# Side-chain preferences of a minibinder against a mycobacterial PPE protein

The starting design is a helical minibinder of 86 residues that lays its third and fourth helices against a PPE family domain-containing protein from Mycobacterium.

Target sequence: MGGLRLGNPGVSAGSAGAGDSALVDDGGYPTEWGIAAVRGFHGSPAAMVDLLEQMWWTPTLMTVDEWLDGQLRTVVRVSLVTGGWSGNEQLIDSLVGSMFHLRFWESSHRGGLHVYEVPKREWEVAGPLGAIAAEGDRG

Starting design: GIEEEIAADLDAIGEEFGDDLDGIARELFALLEKYAAKGALDEVFDLALDFLFEVKQSNPDAVKVAKQVRRYYRELDAERDLREQQ

Co-folded model of the target and the binder:
Amino acid sequence: MGGLRLGNPGVSAGSAGAGDSALVDDGGYPTEWGIAAVRGFHGSPAAMVDLLEQMWWTPTLMTVDEWLDGQLRTVVRVSLVTGGWSGNEQLIDSLVGSMFHLRFWESSHRGGLHVYEVPKREWEVAGPLGAIAAEGDRG
Amino acid sequence: GIEEEIAADLDAIGEEFGDDLDGIARELFALLEKYAAKGALDEVFDLALDFLFEVKQSNPDAVKVAKQVRRYYRELDAERDLREQQ
């Protein structure tokens, strides 16, 4: 029951193909639509993190903080802690295959902690951050 | 154009080094410097990441190379910002 988002339109539409397909099922697990949203993601790093937060079981296991890098430029440091829950681990598996991961990954640690750092100037810049190109881009 | 030149250089790196990630990293650093001098730093960085995305399909440690390349890109970008402030 943890991670289920009651009142979320996506939950009520988990078996239907309406425009806002459910991102998580009644058990709080990512649906095929949720996984596809990560794999095909096109948007900003901020929007990717927001998508993950909508699907992450226990939002307090995600943090977003600002740091200065060695060039005195602001980076957004995103920490994702799975807590060992298989739904979160499934999301991490999808994320690992993404351009977001390739572009921003800093470290992964035993216990399910994954750290990303995104330059602040890129935080709201849209791009193809998923694992696959949109079908129109391949045409 | 400049992007076709970059792509050709990346193809040559892939052909020569294959799965030699240390060699790829060294060549990508050199490539960043080459195209930074030509005013195409952002172009070469984006194409290098596309290249590494393909490498990652058979060499998962390519993500570590991407981290190294990204950090060098940020150094070169900071140098560019300083020059442009003058």

Binder residues F53, V63 and A66 surround target L102, forming a hydrophobic center that extends to target M99 and W105. Charged pairs flank it: binder D46 meets target R103, while binder K67, R70 and R71 meet target E106. Farther along helix 4, D77 pairs with target R73 and R121, and binder D81 with target R73.

All structures here are computed, and every verdict on binding is a prediction drawn from scoring a modeled interface, not a measurement. Each design is made from, and compared with, the best one so far, called the reference.

## 1. A62R and R70Y

With A62R and R70Y, the design scores far below the starting reference. Binder R70 had paired with target E106 and hydrogen-bonded to the backbone of target R103 and W105, whereas binder A62 only grazed target L102. The mutant cannot be placed reliably, so lost bonds and added bulk both remain possible causes.

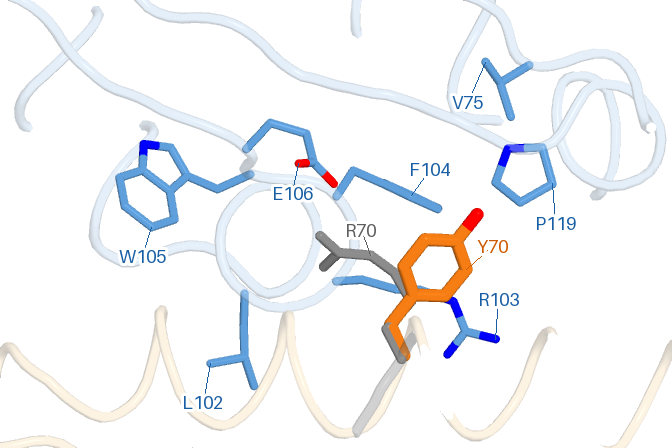
R70Y laid onto the earlier pose near target R103, W105 and E106, with the old side chain gray, the new one orange and target residues blue. In every panel, a dashed line is a polar contact in that particular model; the text follows the consensus of the predictions, so the two can differ.

## 2. F45L and A78V

The pair F45L and A78V is predicted to be helpful and enters the reference. On helix 4, V78 rests against target Q71 as alanine did, offering more nonpolar surface; on helix 3, L45 makes no lasting contact. Binder R70 gains a hydrogen bond to the backbone of target L102, and binder R74 a salt bridge to target D69, so the benefit may be indirect.

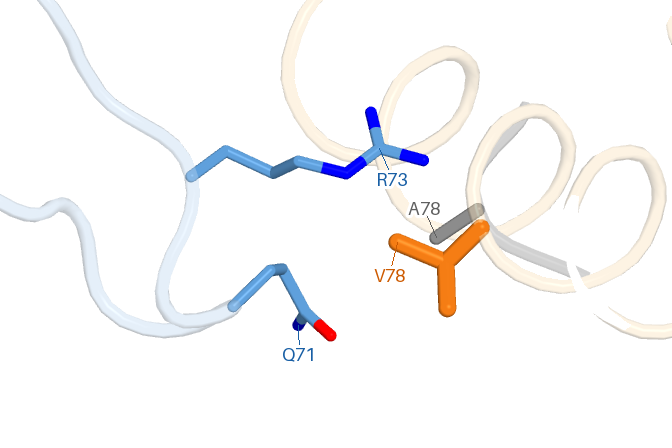
A78V beside target Q71 and R73.

## 3. V63M and A66F

Combining V63M with A66F is predicted to be very harmful. Both small helix 4 residues had fitted against target L102, and binder V63 also touched target W105. No dependable pose emerges, but the larger side chains plausibly overfill this space.

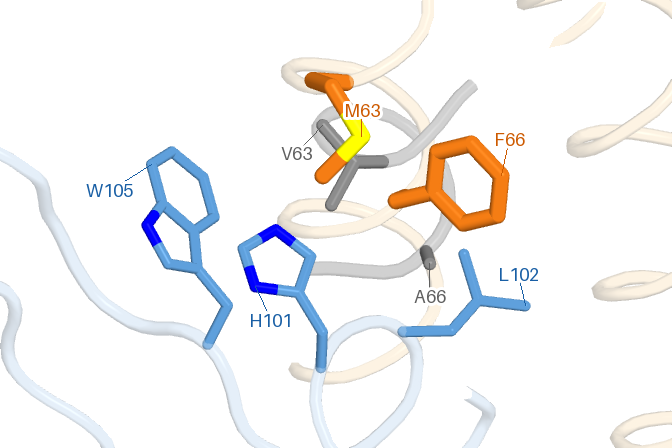
V63M and A66F with target H101, L102 and W105.

## 4. L49Q, R70Y and R74H

This design carries L49Q, R70Y and R74H and scores far below the reference. A polar amide replaces the leucine that lay against target R103, and the arginines that paired with target E106 and D69 are removed. The resulting placement is uncertain, and the three effects cannot be separated.

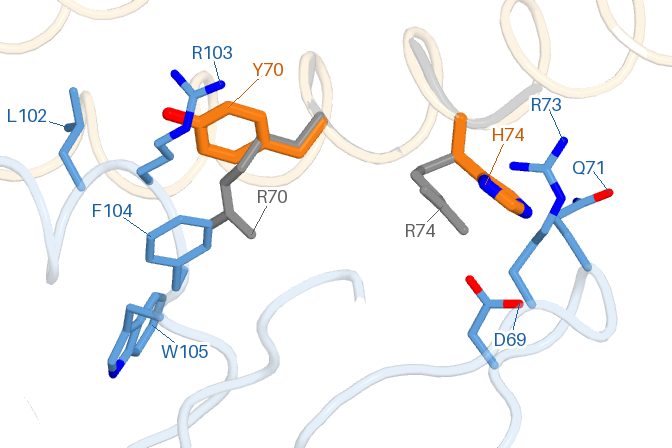
R70Y and R74H overlaid on the earlier pose, near target D69, R73 and R103.

## 5. L49Y and K56Y

Together, L49Y and K56Y score above the reference and are carried forward. On helix 3, Y49 still leans on target R103. Binder Y56 keeps lysine's hydrogen bond to the backbone of target V96 and adds packing against target L102. Tyrosine's combination of ring and hydroxyl may explain the gain, although either mutation could contribute. Binder R70 loses its bond to target L102.

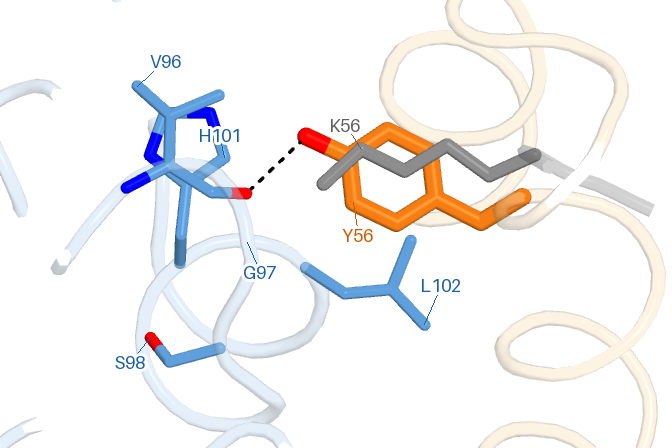
K56Y near target V96, G97 and L102.

## 6. D46N and R71K

The mutations D46N and R71K are predicted to be harmless, but bring no gain and are not kept. Binder N46 replaces the salt bridge to target R103 with a hydrogen bond, and binder K71 preserves the charge pairing with target E106. These conservative exchanges appear adequate, even though binder F53 loses touch with target A131.

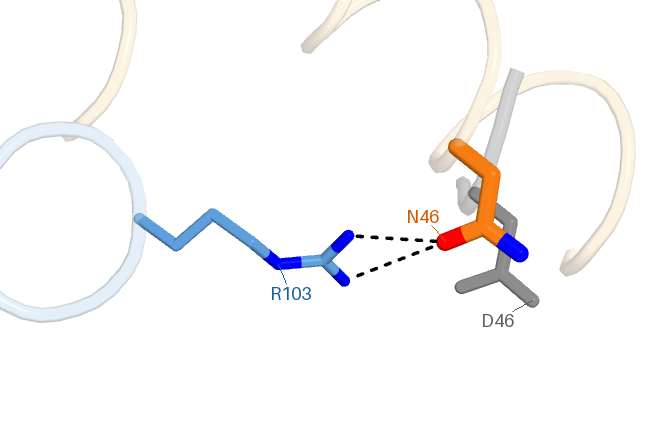
D46N beside target R103.

## 7. D61G and E75V

With D61G and E75V, the design scores about level with the reference, which stands. Both helix 4 sites are peripheral before and after mutation: position 61 has no persistent partner, and position 75 only brushes target Q71. Binder Y56 loses its contacts with target V96 and L102 without evident cost, a caution against giving them too much credit.

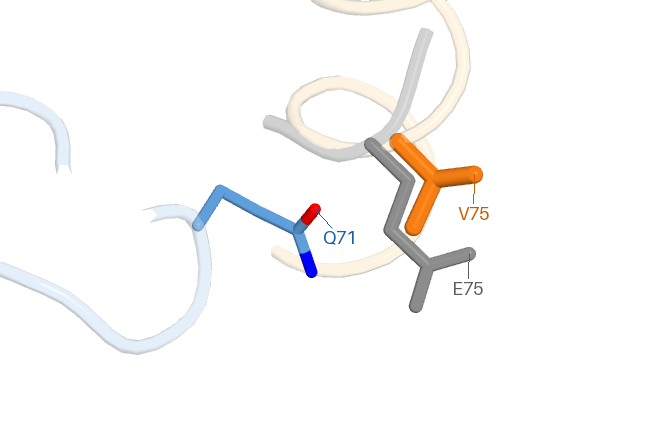
E75V beside target Q71.

## 8. Y56M, V63M and D81Y

Introducing Y56M, V63M and D81Y is predicted to be strongly harmful. Binder M56 touches target G97 in place of V96 and L102, while binder M63 trades target L102 for H101 and retains target W105. Binder Y81 forfeits the salt bridge to target R73. New contacts from binder Y49 and R70 to target L102 apparently do not compensate.

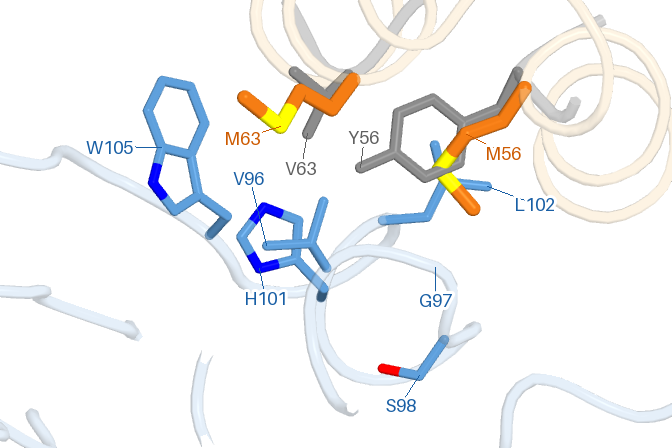
Y56M and V63M among target G97, H101, L102 and W105.

## 9. L45K and F53Y

The design with L45K and F53Y scores about the same as the reference and is set aside. Binder K45 pairs with target E122 but also approaches the positive target R103, so attraction and repulsion may cancel. Binder Y53 still covers target S98, M99 and L102, exchanging contacts with target A131 and A133 for a hydrogen bond to the backbone of target G97.

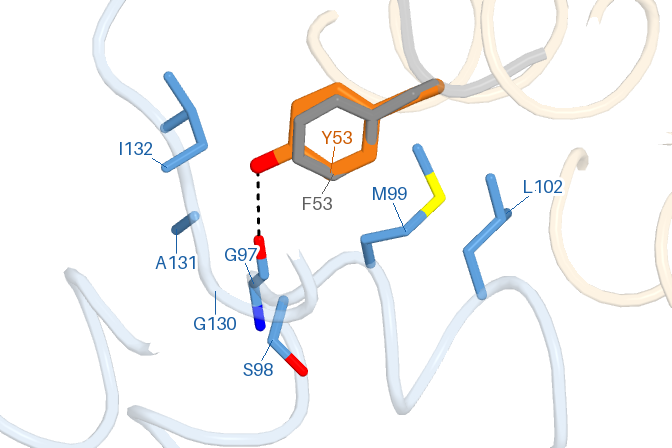
F53Y among target G97, S98, M99, L102 and A131.

## 10. Y56H and R70F

Pairing Y56H with R70F gives a design that scores far below the reference. Binder H56 reproduces tyrosine's contacts, but F70 cannot make arginine's polar bonds and finds no stable partner. The binder shifts, gaining a contact with target W105 through K64 while D77 and V78 part from target R73 and Q71. Position 70 is thus the likelier cause, though it is not isolated.

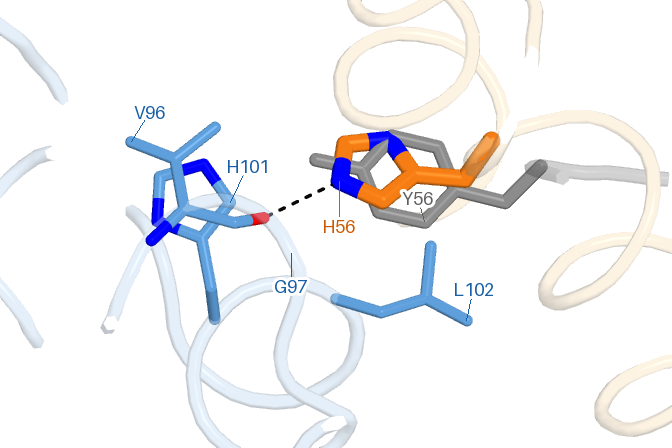
Y56H near target V96 and L102.

## 11. L52I and R70G

Together, L52I and R70G are predicted to be very harmful. Binder L52 had only skimmed target L102, whereas glycine removes the whole side chain that engaged target R103, W105 and E106. Glycine also tends to destabilize helices. Either effect could matter, but no trustworthy pose is available to check.

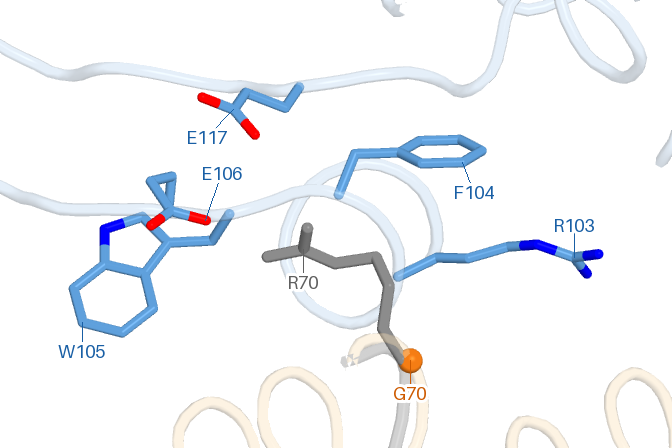
R70G superimposed on the earlier pose, near target R103, W105 and E106.

## 12. F29D, D46N and Y49L

The triple mutant F29D, D46N and Y49L scores far below the reference. Its placement is unresolved. Binder positions 46 and 49 had both contacted target R103, yet asparagine and leucine were tolerated there in earlier designs. Suspicion therefore falls on F29D in helix 2, which may disturb the binder's own fold by putting a charge at a hydrophobic position away from the interface.

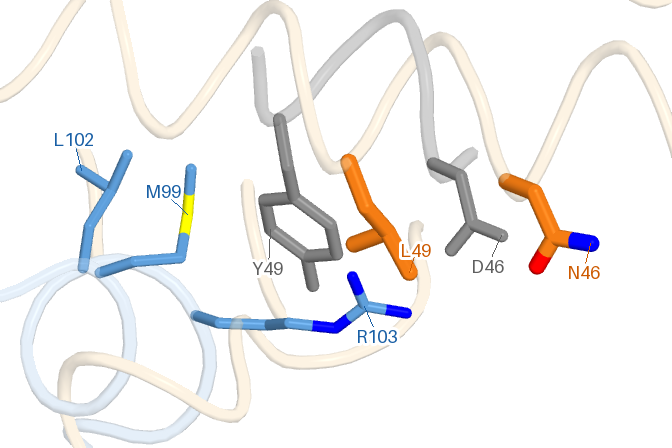
Y49L and D46N laid onto the earlier pose, with target M99, L102 and R103.

## 13. V63Q, A66L and R74H

The set V63Q, A66L and R74H is predicted to be severely harmful. It enlarges both small residues facing target L102, makes one of them polar, and removes the arginine paired with target D69. Crowding would fit design 3 as well, although neither design yields a reliable complex.

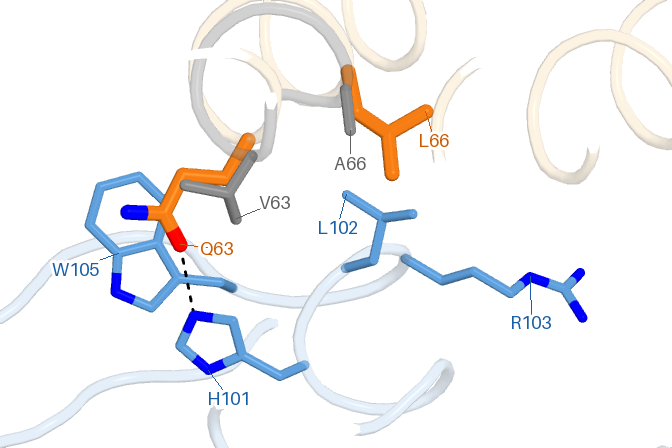
V63Q and A66L near target L102, R103 and W105.

## 14. L52W, V63I and R74Y

With L52W, V63I and R74Y, the design scores far below the reference. Binder positions 52 and 63 both grow beside target L102, and tyrosine lacks the charge that bridged to target D69. No convincing pose results, so the contacts cannot show whether the modest step to isoleucine matters.

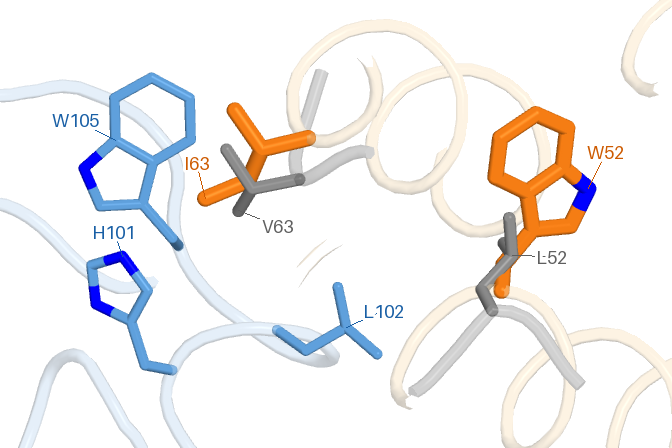
V63I and L52W overlaid on the earlier pose, with target H101, L102 and W105.

## 15. Y49W, R70D and R74W

The combination of Y49W, R70D and R74W scores above the reference and replaces it. Binder W49 spans target M99 as well as R103. Binder D70 gives up arginine's bonds to target R103, W105 and E106 for a salt bridge to target R73, while binder W74 leaves target D69 to lie against target Q71 and R73. Binder R71 adds packing and a backbone hydrogen bond with target Q71.

The gain comes despite further losses: binder D46, D77 and V78 release target R103, R73 and Q71, respectively. Arginine at position 70 is therefore replaceable, perhaps because aspartate finds another charged partner, which tyrosine, phenylalanine and glycine cannot pair with in this way. Whether this requires the tryptophans is untested.

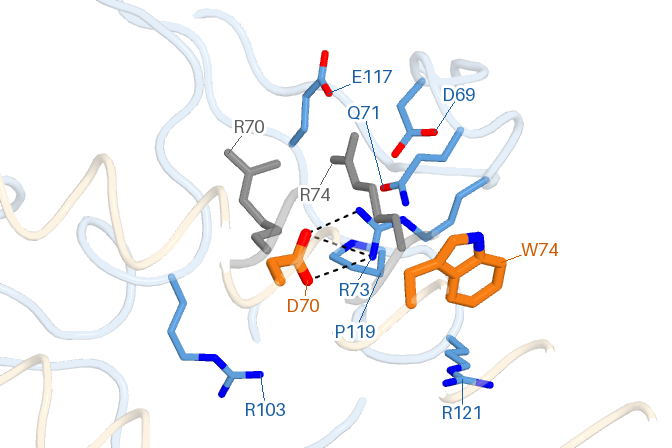
R70D and R74W with target D69, Q71, R73 and R103.

## 16. A62W and V63W

Adding A62W and V63W is predicted to be highly harmful. Binder A62 had sat at the edge of target L102, and binder V63 against target L102 and W105. The model cannot settle on a placement, possibly because two indole rings hold helix 4 away from this surface.

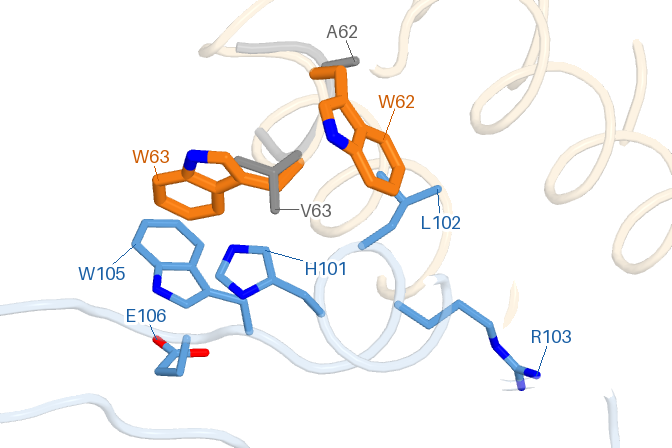
V63W and A62W superimposed on the earlier pose, near target H101, L102 and W105.

## 17. W49L and F53L

The design bearing W49L and F53L scores far below the reference. Binder L49 retains contact with target M99 and R103. Binder L53 keeps target M99 and L102 but no longer reaches target G97, S98 or A131, and the binder moves. Hydrophobicity alone seems insufficient here, with the broad aromatic ring at position 53 the more visible loss.

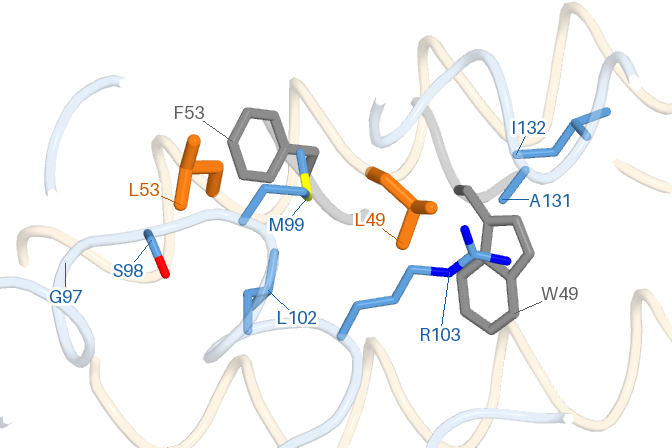
F53L and W49L among target S98, M99, L102, R103 and A131.

## What the target asks of a binder

The best design overall is design 15, which scores far above the start and has a confidently predicted interface. It carries F45L, L49W, K56Y, R70D, R74W and A78V.

Final sequence: GIEEEIAADLDAIGEEFGDDLDGIARELFALLEKYAAKGALDEVLDLAWDFLFEVYQSNPDAVKVAKQVDRYYWELDVERDLREQQ

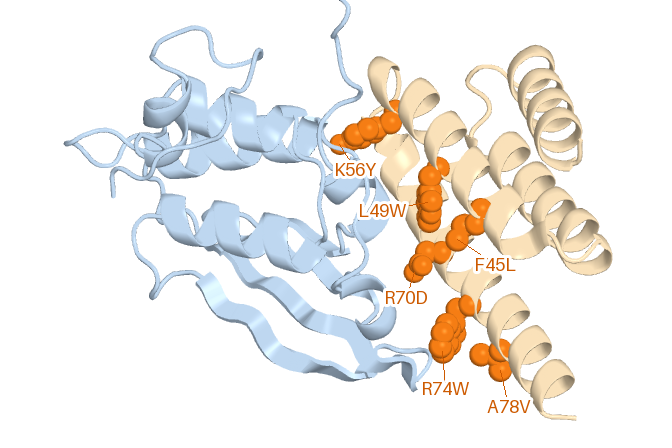
The whole final complex, with the target pale blue, the binder pale orange and side chains that differ from the start as orange spheres.

The predictions favor an aromatic face on binder helix 3: tryptophan at 49 against target M99 and R103, phenylalanine or tyrosine at 53 over target S98, M99 and L102, and tyrosine at 56 beside target V96. On helix 4, they favor the small nonpolar V63 and A66 against target L102, with binder K67 paired to target E106. Beyond this center, they favor binder D70 and W74 together at target R73, binder R71 against target Q71, and the acidic binder D77 opposite target R121.

The predictions disfavor added bulk at binder positions 62, 63 and 66, an uncharged residue at 70, leucines at both 49 and 53, and probably a charge at 29. Because every mutation was tested alongside others, these preferences are best supported as combinations.